# Designing a nanobody against a putative pterin-4-alpha-carbinolamine dehydratase

The surface this nanobody covers includes the target's N-terminus, two helical stretches rich in acidic side chains, and adjoining loops. The target is a putative pterin-4-alpha-carbinolamine dehydratase, possibly just one domain of it. Nothing here was tested at the bench: all structures and effects on binding are a model's predictions.

Target sequence: MLPREPFKNIEEIKEELRSKGLRGWRITRGKVRSIVKRYRFKDFVEAVNFIERVKDIAEEMEHHPDICIFNYNNVKVSLTTHDAGGITQWDIELALRIEELYRSIKTSPKP

Starting nanobody: DVQLVESGGGLVQPGGSLRLSCAASGDTFSIRLTGWYRQAPGKQRELVATIWRLGSARYADSVKGRFTISRDNAKNTVYLQMNSLRPEDTAVYYCNAVTVRRARIVDEYWGQGTLVTVSS

A model of the two together, with the target as the first chain:
């Protein structure tokens, strides 16, 4: 599972995003495509805590996003497989795990 | 290398339950993702469920709500609890493990399979 061959075209990527329920992810233009999503949090602490949790996922997978925080409570996540030259199933899996994390934050009782 | 041994298959009536086990040995700490596939006669092998070491689990639509994947870290074992079984769940069930090493070296290992038959 998780082949490292990139998707052949943008239509395959669009269908994969749709079929996996990855809403709000945008496909970038250019030779090496990425998938990108922006998350908004209530404050800087929550945004940083989210990034900390994404770090754990990325380290487990040995597959890392480009990630930045801006306007103190926004996080932009960009996924691609550089050495494959495009988007692979590894990027889709990382997106799914990040979405799962995000949903758990939104539905968890306050500690 | 990694070795995987499945167990727990058998004959069960529709609506029944079975629990499959996948015991891993060898270089088990390199295992990052473990999953169950199944292959029915005359059909392509299909993914049933996966679980990451950190516990994130995923399911095929056909088994959501009926099957649960879990892991026991102390025993290096992954389980598939199969409830509300249907005749269409009849298949050989295979355990699969993905190892990831530094420099993104990925290897894949398979068990021998365990037969599940759901029949009246």
């Amino acid at each position: 599972m998780l082949p490292r061959e990139p998707f052949k075209n943008i239509e395959e990527i669009k269908e994969e995003l749709r079929s996996k329920g990855l809403r709000g992810w945008r496909i970038t233009r250019g030779k090496v495509r990425s998938i990108v999503k922006r998350y908004r949090f209530k404050d800087f602490v929550e945004a940083v805590n989210f990034i900390e949790r994404v770090k754990d996922i990325a380290e487990e997978m040995e597959h890392h996003p480009d990630i930045c925080i801006f306007n103190y409570n926004n996080v932009k996540v960009s996924l691609t497989t550089h050495d494959a030259g495009g988007i692979t199933q590894w990027d889709i899996e990382l997106a799914l795990r990040i979405e799962e994390l995000y949903r758990s934050i939104k539905t968890s009782p306050k500690p | 290398d990694v070795q995987l041994v499945e167990s727990g298959g058998g004959l069960v009536q529709p609506g029944g339950s079975l629990r499959l086990s996948c015991a891993a040995s060898g270089d088990t700490f390199s295992i990052r993702l473990t999953g169950w596939y199944r292959q029915a006669p005359g059909k392509q092998r299909e993914l049933v469920a996966t679980i990451w070491r950190l516990g994130s689990a995923r399911y095929a639509d056909s088994v959501k709500g009926r099957f649960t994947i879990s892991r026991d870290n102390a025993k290096n074992t992954v389980y598939l609890q199969m409830n509300s079984l249907r005749p269409e769940d009849t298949a050989v069930y295979y355990c699969n493990a993905v190892t990831v090493r530094r420099a993104r070296i990925v290897d894949e290992y398979w068990g021998q399979g365990t037969l599940v038959t759901v029949s009246s």

Residues are numbered sequentially along each chain, not by an antibody scheme. Every mutation is in the binder, and each round starts from the best design so far.

## CDR2 and the target's helices

Imagine a binder that differs from the starting design only by R58E. How would its affinity compare?

It is predicted to be far lower. In CDR2, R58 forms a salt bridge with target E93 and lies against target L96. Glutamate puts a negative charge beside an acidic partner, which probably explains why the model finds no reliable placement for the variant. R58 stays.

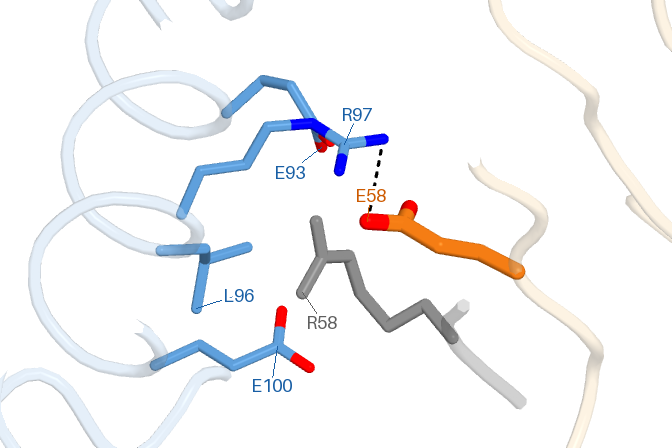
R58E beside target E93, L96, R97 and E100, with the old side chain gray, the new one orange and the target's residues blue. In every panel, a dashed line is a polar contact in that particular model; a bond that most other predictions lack is treated as absent in the text.

Would you class L54M/A103M as enhancing, reducing or neutral for affinity?

The model classes it as enhancing. In CDR2, L54 touches target E60 and hydrogen-bonds to it through its backbone. Methionine keeps both interactions and also reaches target D56 and I57, perhaps because a longer, flexible chain can lie along the helix. Position 103 in CDR3 has no lasting contact before or after. The contacts point to position 54, though neither mutation is tried alone. Both are carried forward.

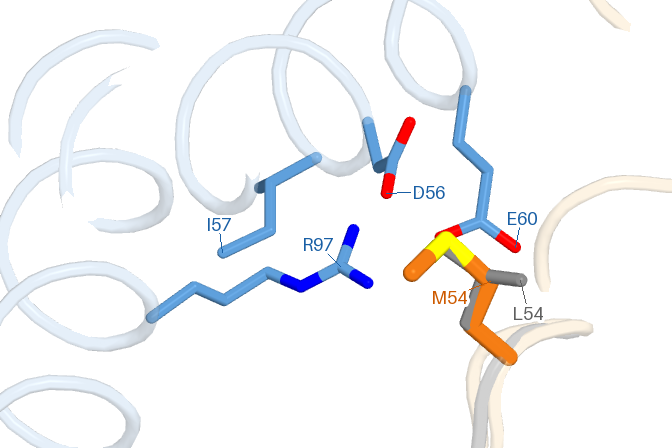
L54M near target D56, I57, E60 and R97.

Is W52H a gain-of-affinity mutation?

No, predicted affinity falls steeply. W52 of CDR2 sits among target L2, E60, M61, E93 and R97, and hydrogen-bonds to E93. With histidine, the complex cannot be modelled with confidence. The smaller, more polar ring likely cannot span the same space, and the tryptophan is retained.

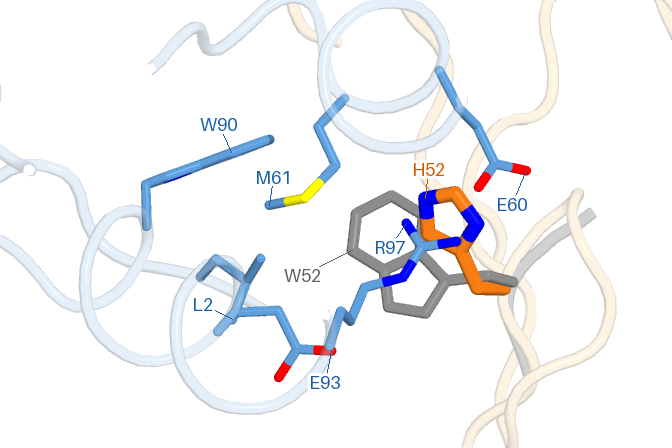
W52H laid onto the earlier design's pose, among target L2, E60, M61, W90, E93 and R97.

## CDR3 and the interface rim

Is the V100I variant better, worse or the same as the best design so far?

It is predicted to bind better. The binder's V100, in CDR3, rests against target E62 and W90. Isoleucine keeps both and adds target M61. Its extra carbon seems to fill a little more hydrophobic space while preserving the branched shape. V100I joins the design.

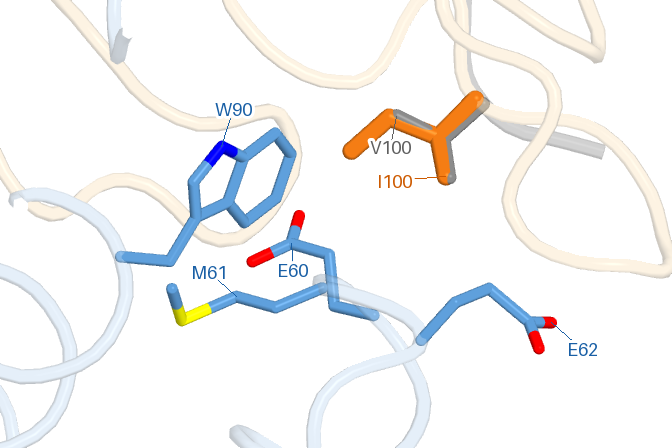
V100I beside target E60, M61, E62 and W90.

Suppose the next round introduces S56M/N96D/E108S. What happens to affinity?

It is expected to drop sharply. S56 in CDR2 hydrogen-bonds to target E100, while in CDR3, N96 contacts target M1 and E108 grazes it. Methionine gives up the serine hydroxyl, and aspartate brings a charge next to a greasy side chain. Either could hurt, but no trustworthy complex emerges and the mutations cannot be separated. None is kept.

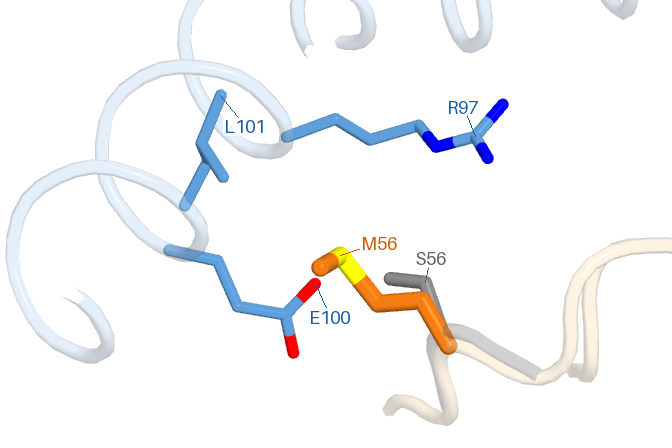
S56M laid onto the earlier design's pose, near target R97, E100 and L101.

Does E108I on its own enhance affinity, reduce it or leave it alone?

It reduces predicted affinity. Isoleucine turns a glancing touch on target M1 into a real contact, but the binder's V98 loses its own contact with M1. Elsewhere, binder R58 gains a salt bridge to target E100, and binder R104 meets target H63. These mixed changes do not clearly explain the decline. E108 remains.

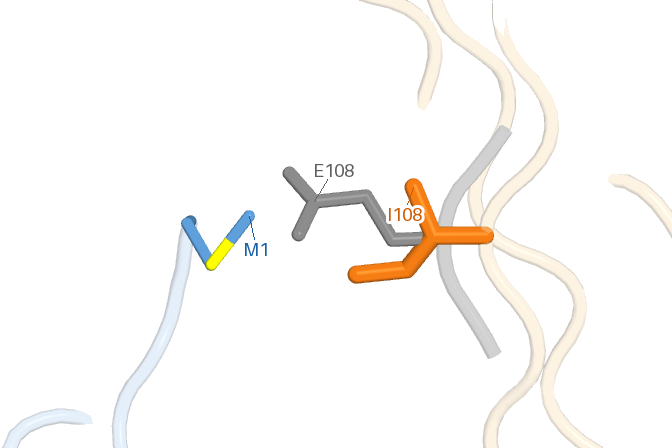
E108I next to target M1.

## The acidic patch and its surroundings

Does R32K/M54Y bring a gain in affinity?

No, the model predicts a large loss. R32 in CDR1 hydrogen-bonds to the backbone of target E59 and E60 and leans on E60. Lysine trades these for a salt bridge with target E62. Tyrosine at 54 keeps the E60 interactions but loses target D56 and I57, and binder V106 parts from target W90. Both mutations appear to loosen the hold on this helix, in unknown shares, and both are dropped.

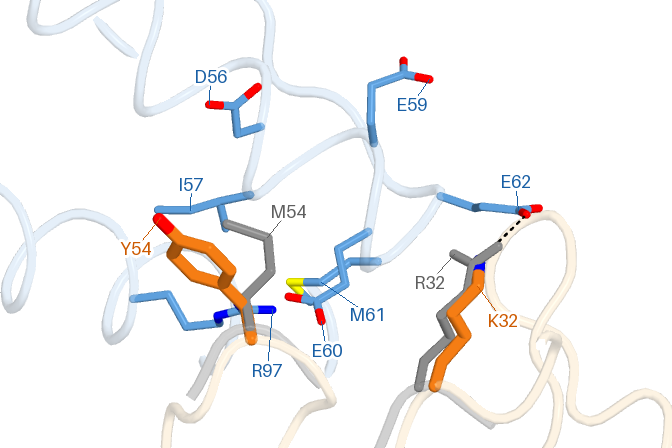
M54Y and R32K along target D56, I57, E59, E60, M61 and E62.

Is R58Q better, worse or no different for binding?

It is predicted to be much worse. Glutamine is polar but neutral, so it cannot replace the salt bridge to target E93, and the binder's position becomes uncertain. This suggests that the trouble with R58E went beyond repulsion: losing the arginine is itself costly. R58 is kept.

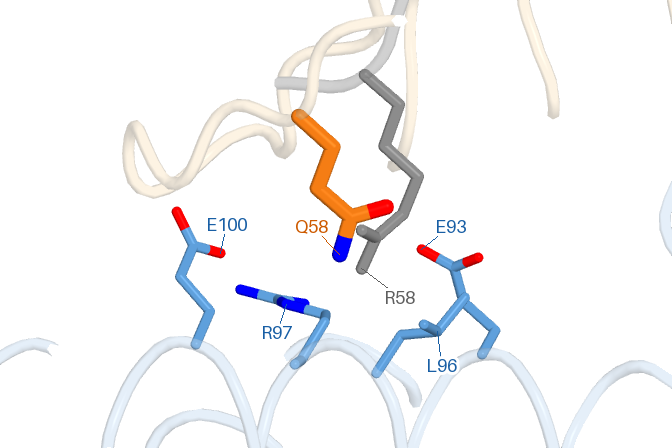
R58Q facing target E93, L96, R97 and E100.

Picture the best design so far with S56A/R104N/E108G. How does its affinity compare?

Computed affinity is far lower. Alanine at 56 touches target R97 but loses the hydrogen bond to target E100. R104 in CDR3 forms a salt bridge with target D83 while sitting near the like-charged target R4; asparagine hydrogen-bonds to both instead. Glycine at 108 lets go of target M1.

Binder R32 and R58 gain salt bridges to target E62 and E100 respectively, although R58 leaves target L96. The lost interactions may outweigh the relief of repulsion, but no single mutation can be blamed. The set is discarded.

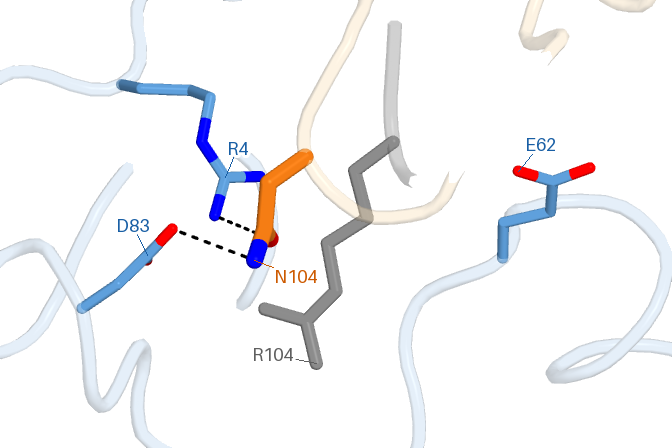
R104N near target R4, E62 and D83.

How would you categorise the effect of L33D/G35W/R101S on affinity?

It is strongly reducing, by prediction. In CDR1, L33 lies against target M1 and G35 just reaches it; R101 in CDR3 brushes target E62. The variant has no dependable bound structure. A charge beside M1 or a bulky ring in place of glycine could each disrupt the fit, and a role for R101S cannot be excluded. None carries forward.

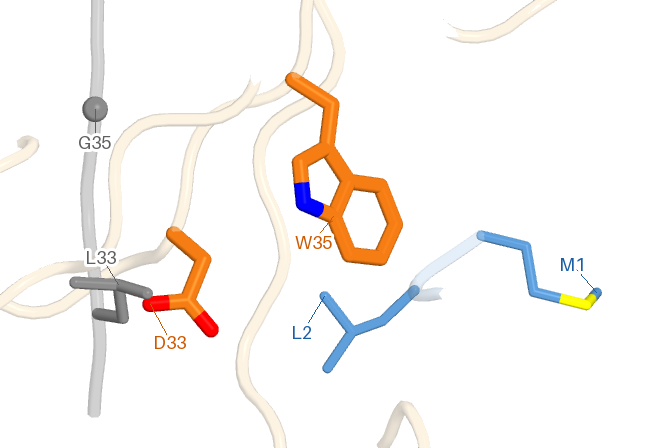
L33D and G35W beside target M1 and L2.

Does R32N improve affinity?

No, it is predicted to weaken binding greatly. Asparagine keeps the hydrogen bond to the backbone of target E60, but loses the one to E59 and the side-chain contact with E60. The interface also shifts. Binder W52 exchanges target L2 for W90, I100 leaves target E62, and R104 loses target D83, while binder R58 and M103 gain target E100 and H63 respectively.

Together with the lysine variant, this suggests that arginine's long reach and ability to donate several hydrogen bonds matter here. R32 stays.

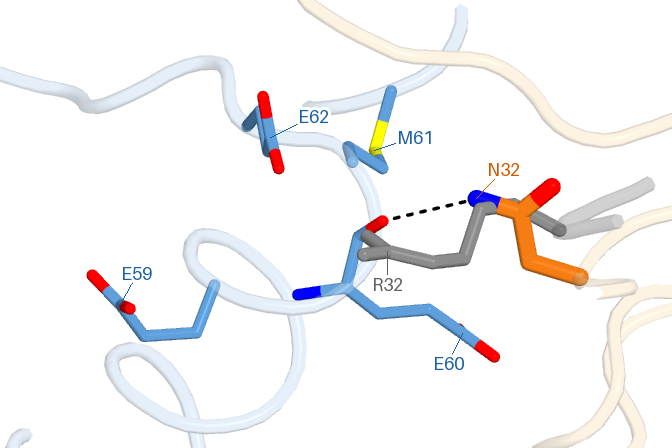
R32N beside target E59, E60, M61 and E62.

## Around the target's N-terminus

Does N96L/V98G/D107N bind better than the best design so far, worse, or the same?

Better, the model predicts. All three sit in CDR3. Leucine at 96 keeps the contact with target M1 and makes it nonpolar, while glycine at 98 largely withdraws from M1. D107 had no stable contact, but asparagine rests against M1 and hydrogen-bonds to its backbone.

Elsewhere, binder R32 and R58 gain salt bridges to target E62 and E100 respectively, though R32 no longer leans on E60. Target W90 gains binder W52 and loses I100 and V106. A better fit around M1 is a plausible cause, since those salt bridges also appeared in weaker variants. The credit belongs to the three mutations together, and all are adopted.

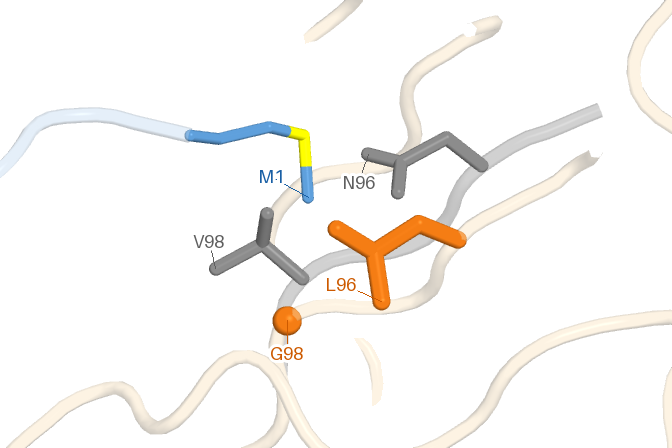
N96L and V98G around target M1.

Consider a version that now adds S56L/L96F/R104I. Where does its affinity stand?

It is expected to be much lower, and the model cannot settle on a complex. S56 was touching target R97 and hydrogen-bonding to target E100. Binder L96 was against target M1, and R104 lay along target R4 while pairing with target D83. The mutations remove polar interactions and may crowd M1, though their separate costs are unknown. The design is unchanged.

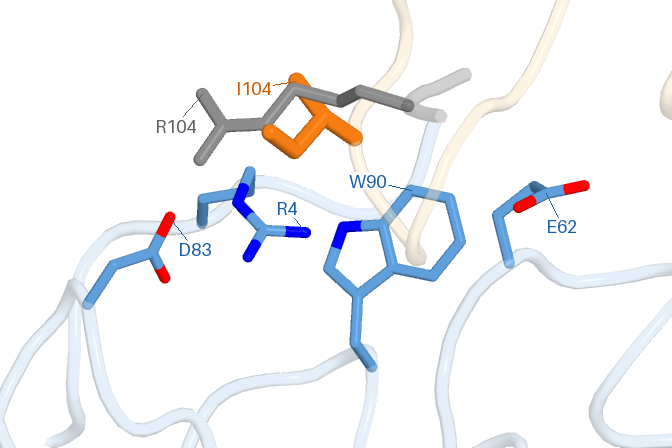
R104I laid onto the earlier design's pose, near target R4, E62, D83 and W90.

## CDR2 and neighbouring CDR1

Is M54K enhancing, reducing or neutral?

It is predicted to reduce affinity severely. M54 now lies against target D56 and E60, with its backbone bonded to E60. Lysine might seem a natural partner for these acids, yet it yields no convincing bound arrangement. The site may favor an uncharged aliphatic chain, and target R97 nearby could repel a positive charge. Methionine is retained.

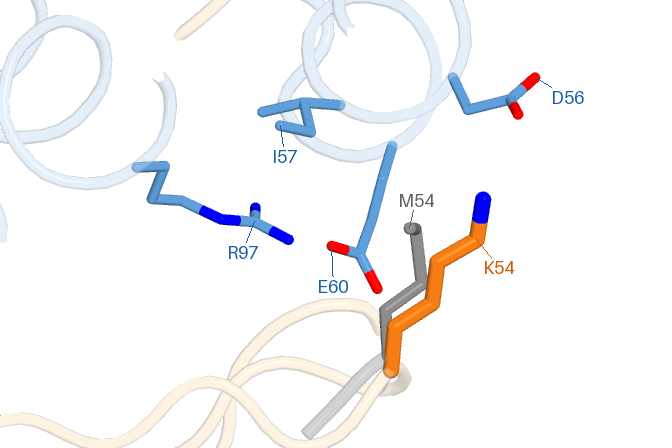
M54K laid onto the earlier design's pose, near target D56, I57, E60 and R97.

Is there affinity to be gained from R58Y?

No, the prediction is a major loss. R58 now bridges to both target E93 and E100 and lies against target E93 and L96. Tyrosine could offer packing but no positive charge, and its binding mode is unresolved. Acidic, neutral polar and aromatic replacements all fare badly, which points to a need for a long, positive side chain. R58 remains.

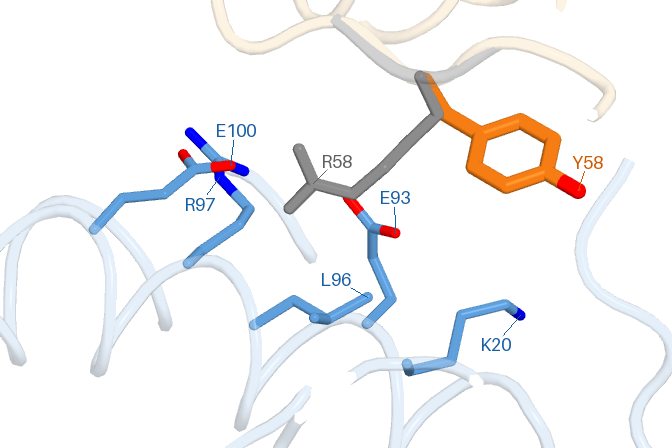
R58Y laid onto the earlier design's pose, near target K20, E93, L96, R97 and E100.

Does T34Y leave the binder better, worse or the same?

It leaves predicted binding far worse. This CDR1 position only skims target M1 with either side chain, so the effect looks indirect. Binder L33 loses target L2, framework Y37 loses target M1, and W52 loses target W90. Meanwhile, binder M54 and I100 regain target I57 and W90 respectively, and the backbone of binder R102 bonds to target E62. The large ring may displace the residues that cradle the target's N-terminus. T34 stays.

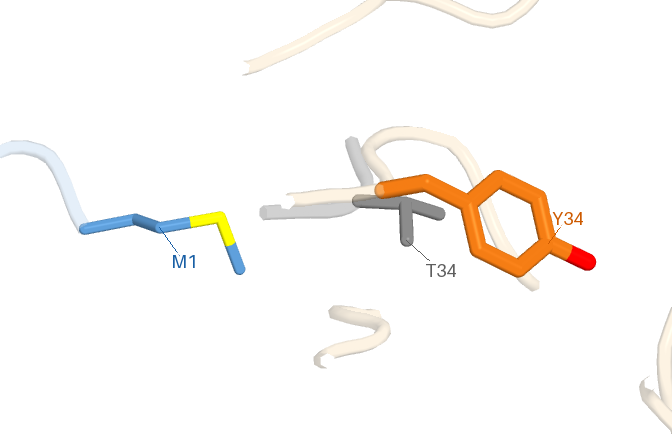
T34Y near target M1.

If the only change is W52D, how does affinity compare?

It is predicted to be far lower. W52 contacts target L2, E60, M61, W90, E93 and R97, and still hydrogen-bonds to E93. Aspartate removes the ring and places a negative charge near target glutamates, leaving no credible docked structure. As with histidine, the lost aromatic surface is a likely cause. W52 is kept.

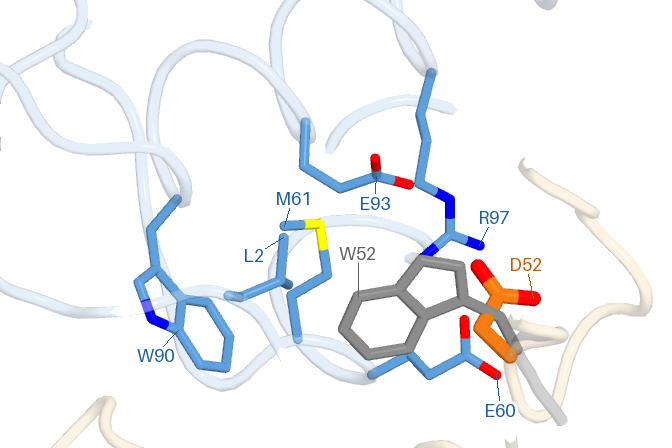
W52D laid onto the earlier design's pose, among target L2, E60, M61, W90, E93 and R97.

## What this target wants from a binder

The best design overall carries L54M/N96L/V98G/V100I/A103M/D107N. It is predicted to bind far better than the start, with a confidently modelled interface.

Final sequence: DVQLVESGGGLVQPGGSLRLSCAASGDTFSIRLTGWYRQAPGKQRELVATIWRMGSARYADSVKGRFTISRDNAKNTVYLQMNSLRPEDTAVYYCLAGTIRRMRIVNEYWGQGTLVTVSS

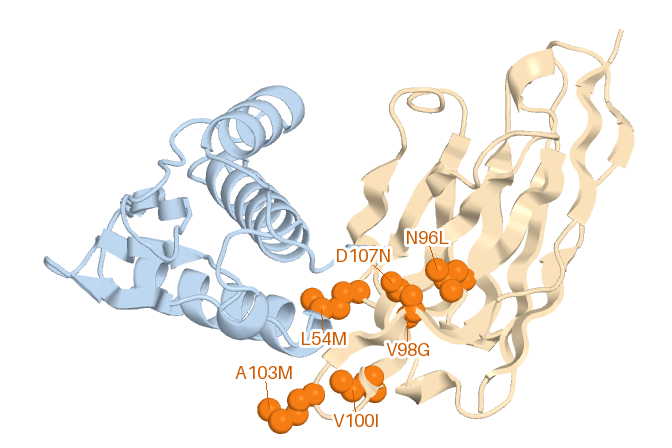
The whole final complex, with the target pale blue, the binder pale orange and side chains that differ from the start as orange spheres.

The predictions favor a large aromatic residue at the centre, with an arginine for each acidic helix. Binder W52 fills the space between the helices. R58 pairs with target E93 and E100, and R32 holds the backbone of target E59 and E60 and pairs with E62.

They also favor moderately sized hydrophobic side chains: methionine at binder 54 along target D56 and E60, and isoleucine at binder 100 beside target E62. Target M1 sits in a largely nonpolar cradle of binder L33, Y37, T50 and L96, with Y37 and N107 bonding to its backbone. Binder S56 and R104 supply polar links to target E100 and D83 and seem worth keeping, although they were changed only in combinations.

The predictions argue against shrinking W52, replacing R32 or R58, putting lysine at 54 or isoleucine at 108, and adding bulk at 34. More tentatively, they disfavor aspartate at binder 33 or 96 and large rings at 35, 54 or 96.